Designing a minibinder against a DUF4325 domain

The target was a DUF4325 domain-containing protein, or possibly one domain of it. Its binding site consisted mainly of loops and a short helical stretch, with hydrophobic side chains and exposed backbone flanked by acidic residues.

Target sequence: MKQINIAEEYTITPGARYKKDGAFSGEDFREKYLEPLFVTGDKSKITIVLDGTMGYATSFLEESFGGLVRKFGDKYTNEEIFNRFIFISDEEPACIDEIKQYILEARYSK

The starting design, a helical minibinder of 80 residues: PSEEEKEREKLINLYLLAGYPIFKLVPKVRAGDEEKAKRYRELAKKQMKKVNITKEDLVEYLRSQGLYYYADLADELFSQ

Computed backbone of the complex, before any changes:
């Protein structure tokens, strides 16, 4: 039901991993666009449109999506977090596999 | 942010934006996908405004790098 189109709503030039490294970071994207959608009891799908940007650094994607496990892994399994998303990436289909790997391999630690 | 951080951020944005017409916009134009070509042009203009980079800034940057053909292309593509 909810859709986030990164190129339309955030930036065509995704940046580095952390806010301290520059604008449009994976940390910033996660905090502004993804974390607010993780409300207790809400299992609705989140569509992420990746097309239309200059591409994504691996660090951007890992912090954006792997960071959700580090933030919410006390409430959700890695698979539950991944299953919240539907990815549309016709221009760069490999991004979907990378994001899946980042989410499933990230580790929650108290 | 410091003046040094603002200058570095502008340079990074110029570098990234210089590639967008070449790698994202032109392929849609060549494929005859007028809807996406129009949309990607508008997205580029929106980003340029968001990061405070004018078409003239981009053209001047490309010329400073010796990329005169791409400077002319950017000038044409963003004059509409």
């Amino acid at each position: 039901m909810k859709q986030i189109n990164i190129a339309e709503e955030y930036t065509i030039t995704p940046g580095a991993r952390y806010k301290k490294d520059g604008a449009f970071s994976g940390e910033d994207f996660r905090e502004k666009y993804l974390e607010p959608l993780f409300v207790t009891g809400d299992k609705s799908k989140i569509t992420i449109v990746l097309d239309g940007t200059m591409g994504y650094a691996t660090s951007f994607l890992e912090e954006s999506f792997g960071g959700l496990v580090r933030k919410f892994g006390d409430k959700y399994t890695n698979e539950e977090i991944f299953n919240r998303f539907i990815f549309i990436s016709d221009e760069e289909p490999a991004c979907i596999d990378e994001i899946k790997q980042y989410i499933l391999e990230a580790r929650y630690s108290k | 942010p410091s003046e040094e951080e603002k200058e570095r951020e502008k340079l990074i944005n110029l570098y990234l934006l210089a590639g967008y017409p070449i790698f994202k916009l032109v392929p849609k134009v060549r494929a005859g996908d007028e809807e996406k070509a129009k949309r990607y042009r508008e997205l580029a203009k929106k980003q340029m405004k968001k990061v405070n980079i004018t078409k003239e800034d981009l053209v001047e940057y490309l010329r400073s790098q010796g990329l005169y053909y791409y400077a002319d292309l950017a000038d044409e593509l963003f004059s509409q």

All structures and outcomes here were computed, with each verdict resting on a model's assessment of the predicted interface and none on an experiment.

Target residues are labelled as such throughout, and all others belong to the binder. In helix 1, Y20 lay against target I12, T53 and M54, L16 rested on target T13, and K24 and K28 formed salt bridges with target E91. In helix 2, R39, L43 and K46 gathered around target E8, Y40 reached target G52 and E91, Q47 met target T11 to T13, and K50 and V51 leaned on target F24. Each round mutated the best design so far, called the incumbent, and was judged against it.

Round 1 tried Y20I+A44V+K50M, and predicted binding was reduced. The model could not place this variant with confidence, so only the old contacts offered clues. Besides its packing, Y20 had hydrogen-bonded to the backbone of target G52, and K50 to the backbone of target Y10. Neither isoleucine nor methionine could supply those side-chain bonds, which may explain the loss.

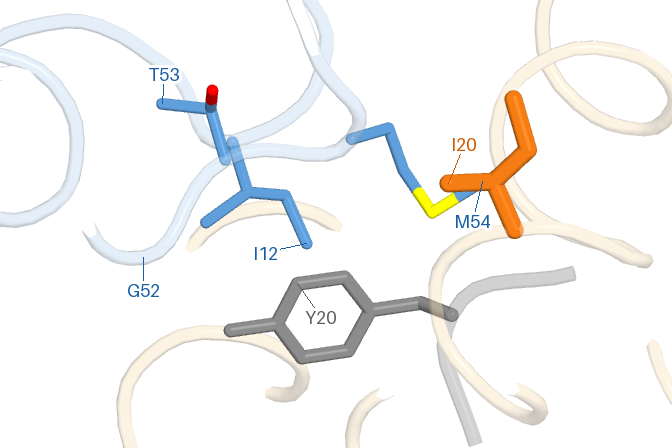
Y20I laid onto the incumbent's pose near target I12, G52, T53 and M54, with the old side chain gray, the new one orange and target residues blue. Each close-up shows one of several predicted models, with close polar atoms joined by dashes; some don't hold up in repeat predictions, and the text doesn't count them.

In round 2, G19I+Y40K scored below the incumbent and gave no reliable pose. Y40 had packed against target G52 and E91 and hydrogen-bonded to the latter. Lysine could in principle pair with that glutamate, but lacks the ring's broad surface. G19 had only grazed target M54, and isoleucine may have crowded that spot.

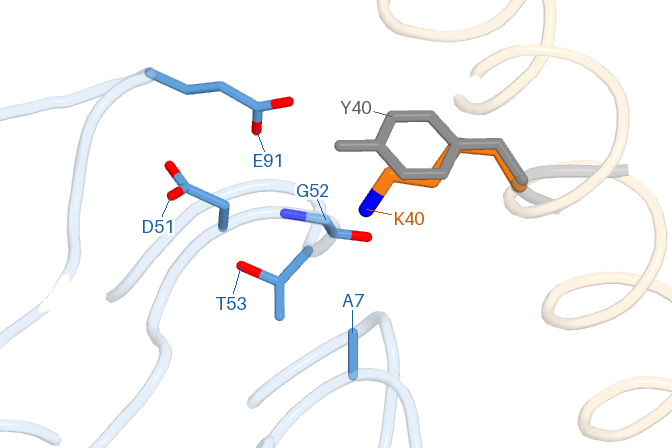
Y40K overlaid on the incumbent's pose, with target A7, G52 and E91.

Round 3, G19M+Y20I+V51K, was predicted to be deleterious, and the binder's placement was uncertain. It removed the Y20 ring, added bulk beside target M54 and put a charge where V51 had met target F24. Any of these could have spoiled a hydrophobic contact.

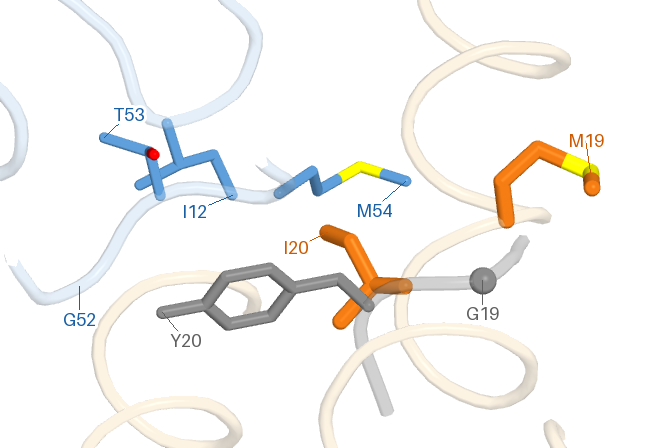
Y20I and G19M beside target I12, G52, T53 and M54.

The round 4 variant, E9D+L16A+Y20G, was less likely to bind, by the model, which found no convincing pose. E9 had scarcely reached target A23, so the other mutations were the likelier causes. Alanine shortened the side chain that had covered target T13, while glycine removed the tyrosine side chain altogether and may also have loosened helix 1.

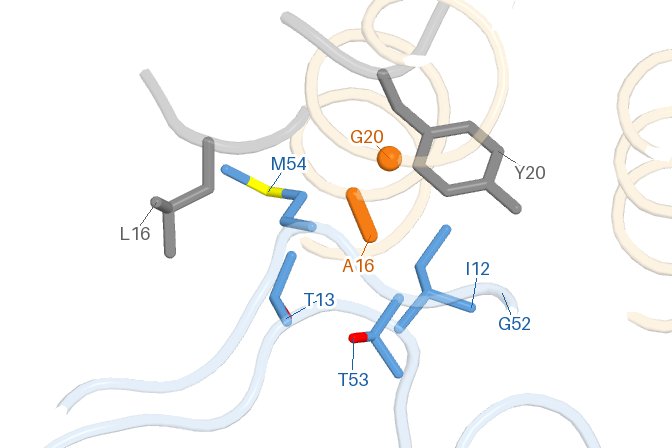
Y20G and L16A with target I12, T13, T53 and M54.

Round 5 introduced K6E+R39K+Q65E, and predicted binding was essentially unchanged. K39 kept the salt bridge to target E8 and also packed against it, suggesting that either positive side chain could serve. Positions 6 and 65, in helices 1 and 3, had no lasting target contact before or after. The mutations were not carried forward.

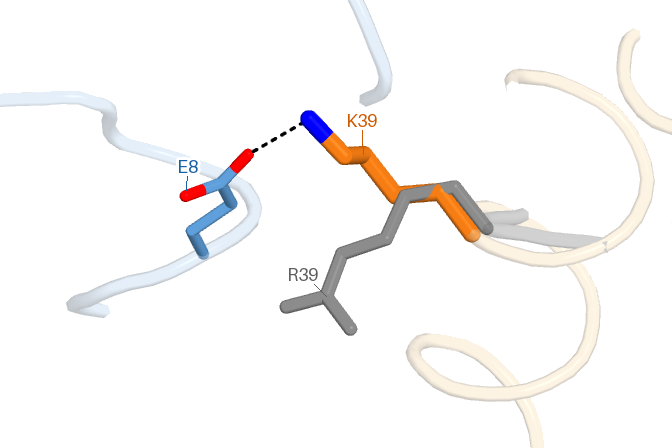
R39K next to target E8.

In round 6, Y40H+L43E+K50F was expected to reduce affinity, and no dependable complex emerged. L43 had rested on target A7 and E8, so glutamate there probably brought like charges together. Phenylalanine at 50 could not donate a hydrogen bond to the backbone of target Y10, and histidine at 40 offered target G52 a smaller, more polar ring.

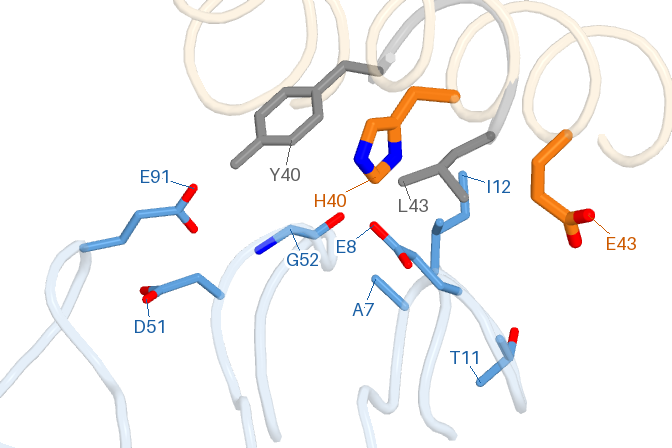
Y40H and L43E among target A7, E8, G52 and E91.

Round 7 paired A44L+Q47R and scored below the incumbent, without a trustworthy pose. Q47 had hydrogen-bonded to target T11 and T13 while lying against target I12, which A44 also brushed. Both replacements were larger and may have overfilled the space beside this loop, although neither was tested alone.

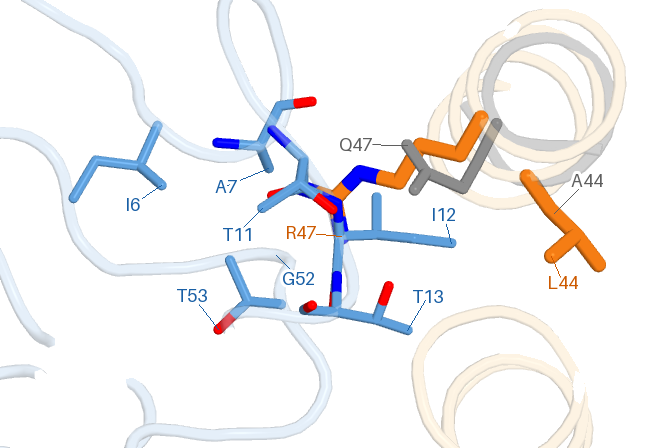
Q47R and A44L laid onto the incumbent's pose near target T11, I12 and T13.

With K28Y+R39F in round 8, predicted binding was reduced and the pose was again unresolved. K28 had paired with target E91, and R39 with target E8. Uncharged aromatic rings could preserve neither salt bridge, a plausible cost against these acidic residues. The starting design remained the incumbent.

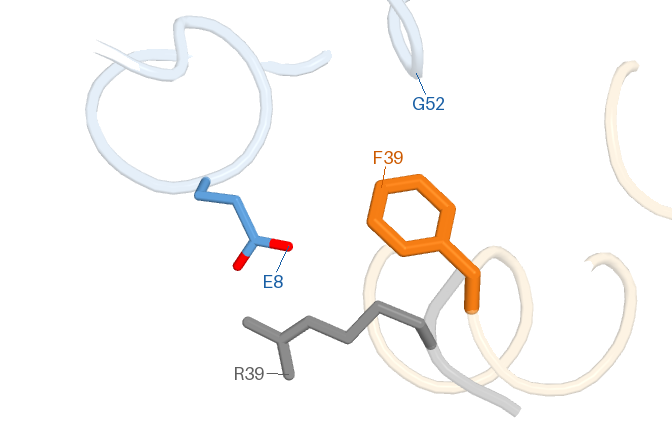
R39F superimposed on the incumbent's pose, with target E8 and G52.

Round 9, P1M+Y40F+E42R, was predicted to be beneficial and became the incumbent. E42 had made no stable target contact, whereas R42 formed a salt bridge with target E8. F40 lacked the hydroxyl that had bonded to target E91 and only skimmed that residue and target G52. The K28 salt bridge also disappeared, and residue 1 stayed off the interface. The charge reversal near target E8 was the most plausible source of the gain, but no variant isolated it.

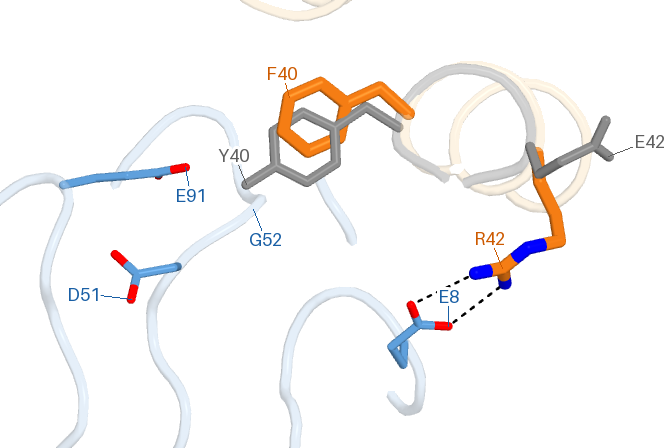
Y40F and E42R with target E8, D51, G52 and E91.

In round 10, V51D+F78L scored far below the new incumbent and could not be placed reliably. Aspartate put a charge where valine had met the ring of target F24, and shielding a carboxylate from water is costly. F78, in helix 4, had no persistent target contact, though its replacement might have affected the binder's own fold.

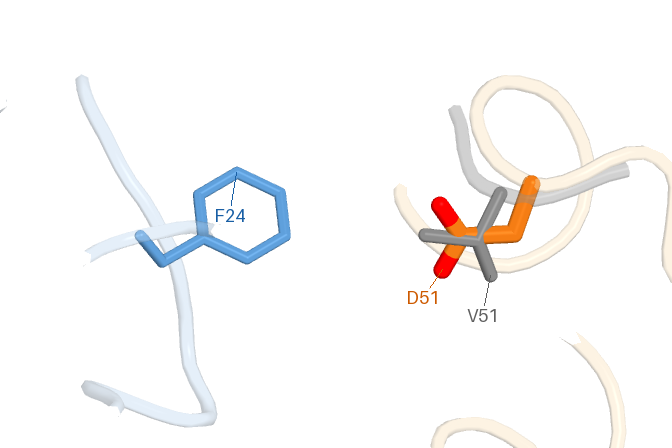
V51D laid onto the incumbent's pose beside target F24.

Round 11 tested E7R+I12N+A44G, which was predicted to be neutral and was not kept. Binder positions 7 and 12 remained off the interface. G44 grazed target I12 much as alanine had, and Y20 lost its packing against target T53. Neither that contact nor the alanine methyl group appeared essential in this setting.

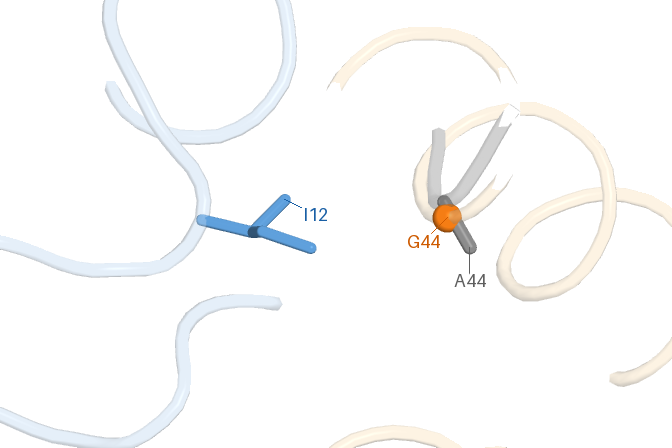
A44G beside target I12.

The round 12 variant, Y20L+F40Y, was far less likely to bind, by the model, and had no well-defined pose. Tyrosine at 40 had been compatible with the starting interface, so suspicion fell mainly on Y20L. Leucine remained hydrophobic but offered neither a flat ring for target I12 and M54 nor a hydroxyl for the backbone of target G52.

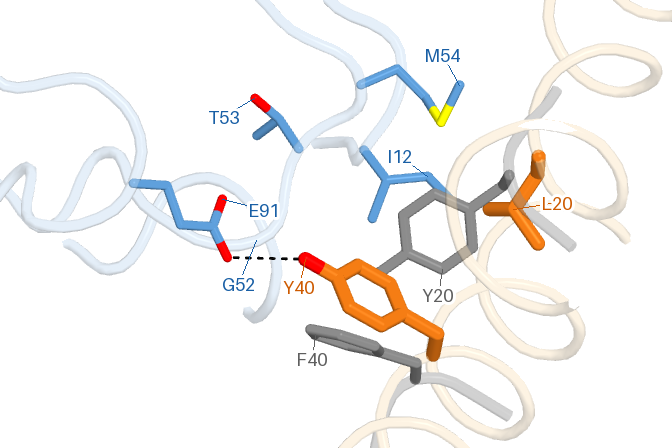
Y20L and F40Y near target I12, G52, M54 and E91.

In round 13, Y20W+F40Y+K46T was expected to reduce affinity sharply, and the model settled on no clear arrangement. Tryptophan kept an aromatic ring at 20, but its size and different donor geometry may have fitted poorly. Threonine was probably too short to replace the bond from K46 to the backbone of target E8, so the blame could not be assigned to position 20 alone.

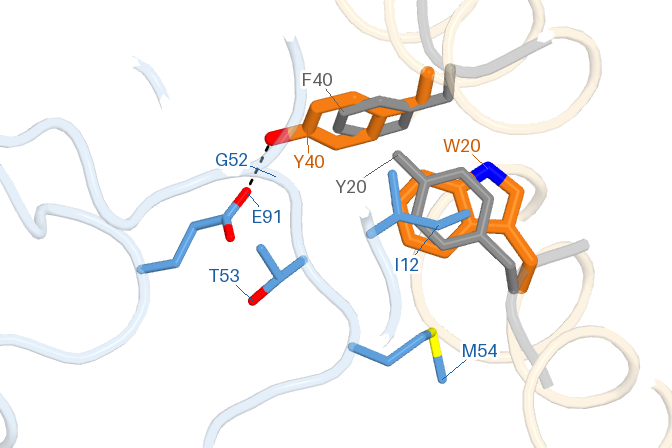
Y20W and F40Y near target I12, G52, M54 and E91.

Round 14 brought E34K+A44T+Y69E, and predicted binding was improved, so all three were carried forward. Positions 34 and 69 made no regular target contact, and T44 touched target I12 as lightly as alanine had. L43 gained packing against target I12. Meanwhile L16 lost its packing with target T13, F23 its packing with target M54, and K24 its hydrogen bond to the backbone of target T53. The helices may have shifted, but these contacts did not clearly explain the gain.

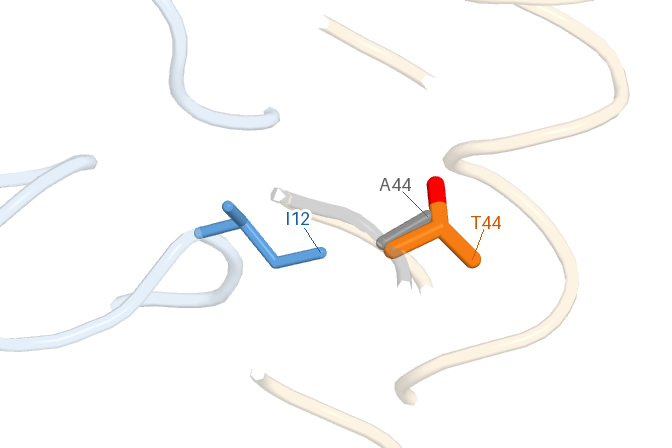
A44T beside target I12.

In round 15, R8K+P21L scored far above the incumbent and replaced it. Neither position contacted the target consistently, before or after, although L16 regained its packing against target T13. Proline lacks the backbone NH needed for regular helical hydrogen bonding, and this one sat within helix 1, directly after Y20. Leucine may therefore have steadied the helix that presented L16, Y20 and K24. This remained an inference, since the conservative R8K came with it.

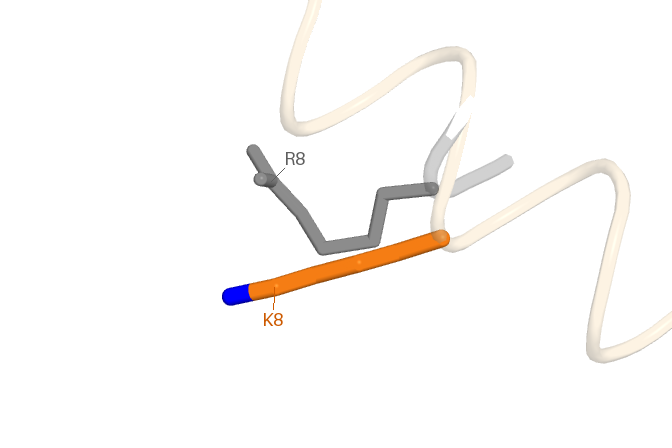
R8K on the binder, with no target residue near enough to draw.

Round 16, R42Y+K50A, was predicted to be strongly deleterious. Y42 merely brushed target E8, where arginine had formed a salt bridge. A50 reached neither the backbone of target Y10 nor the ring of target F24. Packing was also lost between L43 and target I12 and between V51 and target F24, suggesting that one or both of the long, basic side chains had helped seat helix 2.

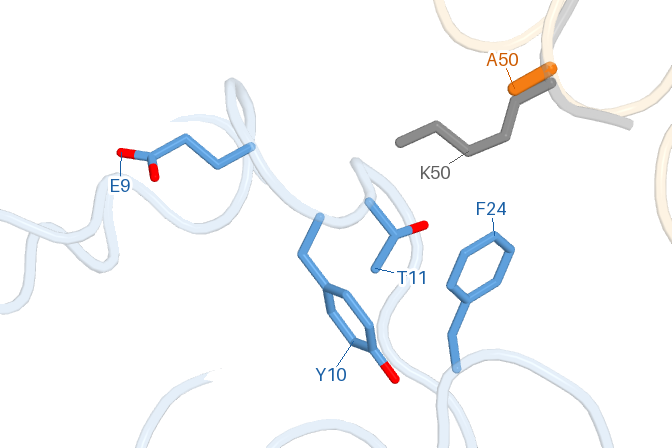
K50A with target E9, Y10, T11 and F24.

With F40L+V51E in round 17, predicted binding was greatly reduced. L40 lost even the light contacts of phenylalanine, and E51 only skimmed target F24. A new hydrogen bond from Q47 to the backbone of target I12 evidently did not compensate. Lysine, aspartate and glutamate at 51 had now all appeared in losing variants, consistent with a need for a nonpolar side chain, though each came with other mutations.

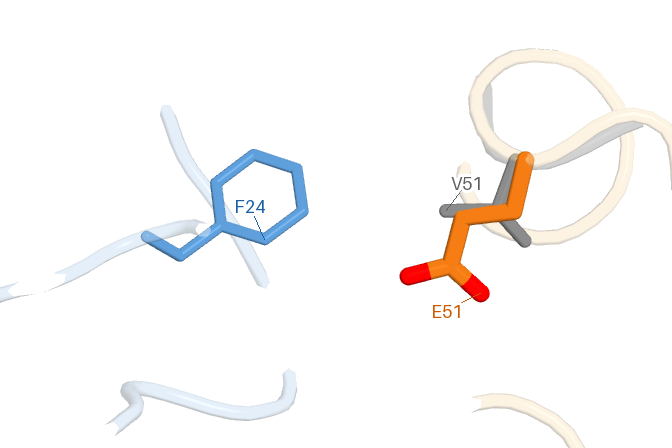
V51E next to target F24.

Round 18 combined K24S+R42H+L43Y and scored far below the incumbent. S24 gave up the salt bridge to target E91 and only grazed target M54. H42 made a hydrogen bond to target E8 in place of a salt bridge, and R39 lost its bridge as well. Y43 hydrogen-bonded to target N5 and lay against target A7, E8 and G52, but no longer target I12. F40, K46 and Q47 all gained packing, which apparently could not make up for the lost charge pairs.

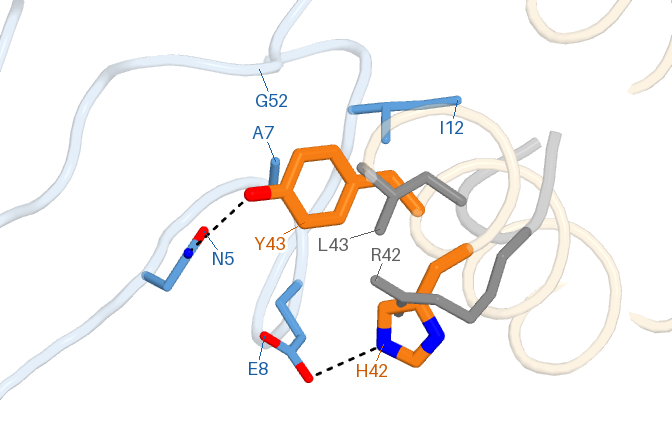
L43Y and R42H among target N5, A7, E8, I12 and G52.

The best design overall was the round 15 variant, which carried P1M+R8K+P21L+E34K+Y40F+E42R+A44T+Y69E. It scored far above the starting design, and its interface was predicted with confidence.

Final sequence: MSEEEKEKEKLINLYLLAGYLIFKLVPKVRAGDKEKAKRFRRLTKKQMKKVNITKEDLVEYLRSQGLYEYADLADELFSQ

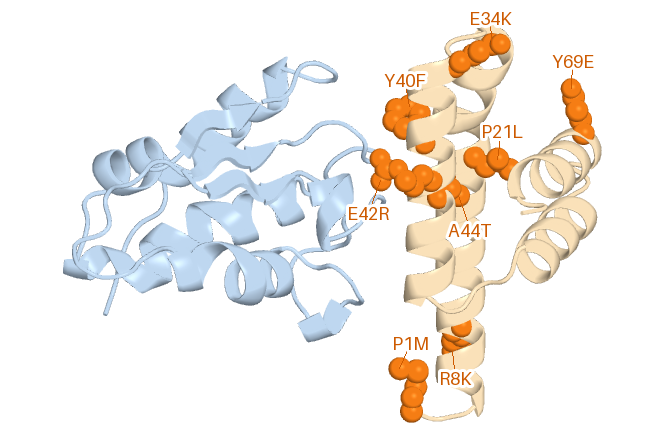
The whole final complex, with the target pale blue, the binder pale orange and side chains that differ from the start as orange spheres.

Taken together, the predictions favored a hydrophobic center flanked by positive charge, although combined mutations left each position's share uncertain. On helix 1 they favored tyrosine at 20, covering target I12, T53 and M54 and bonding to the backbone of target G52. It was supported by L16 on target T13, by F23, which met target M54 in the final complex, and by K24 paired with target E91. Leucine in place of proline at 21 accompanied the largest gain.

On helix 2 the predictions favored basic side chains at 39, 42 and 46 around target E8, leucine at 43 against target A7 and I12, and glutamine at 47 bonding to target T11. They also favored a small residue at 44, lysine at 50 reaching the backbone of target Y10, and nonpolar valine at 51 against target F24. By the model, the changes to avoid were replacing Y20, adding bulk at 19, crowding 44 and 47, placing a charge at 51 or an acid at 43, and removing the positive charges at 24, 39, 42 and 50.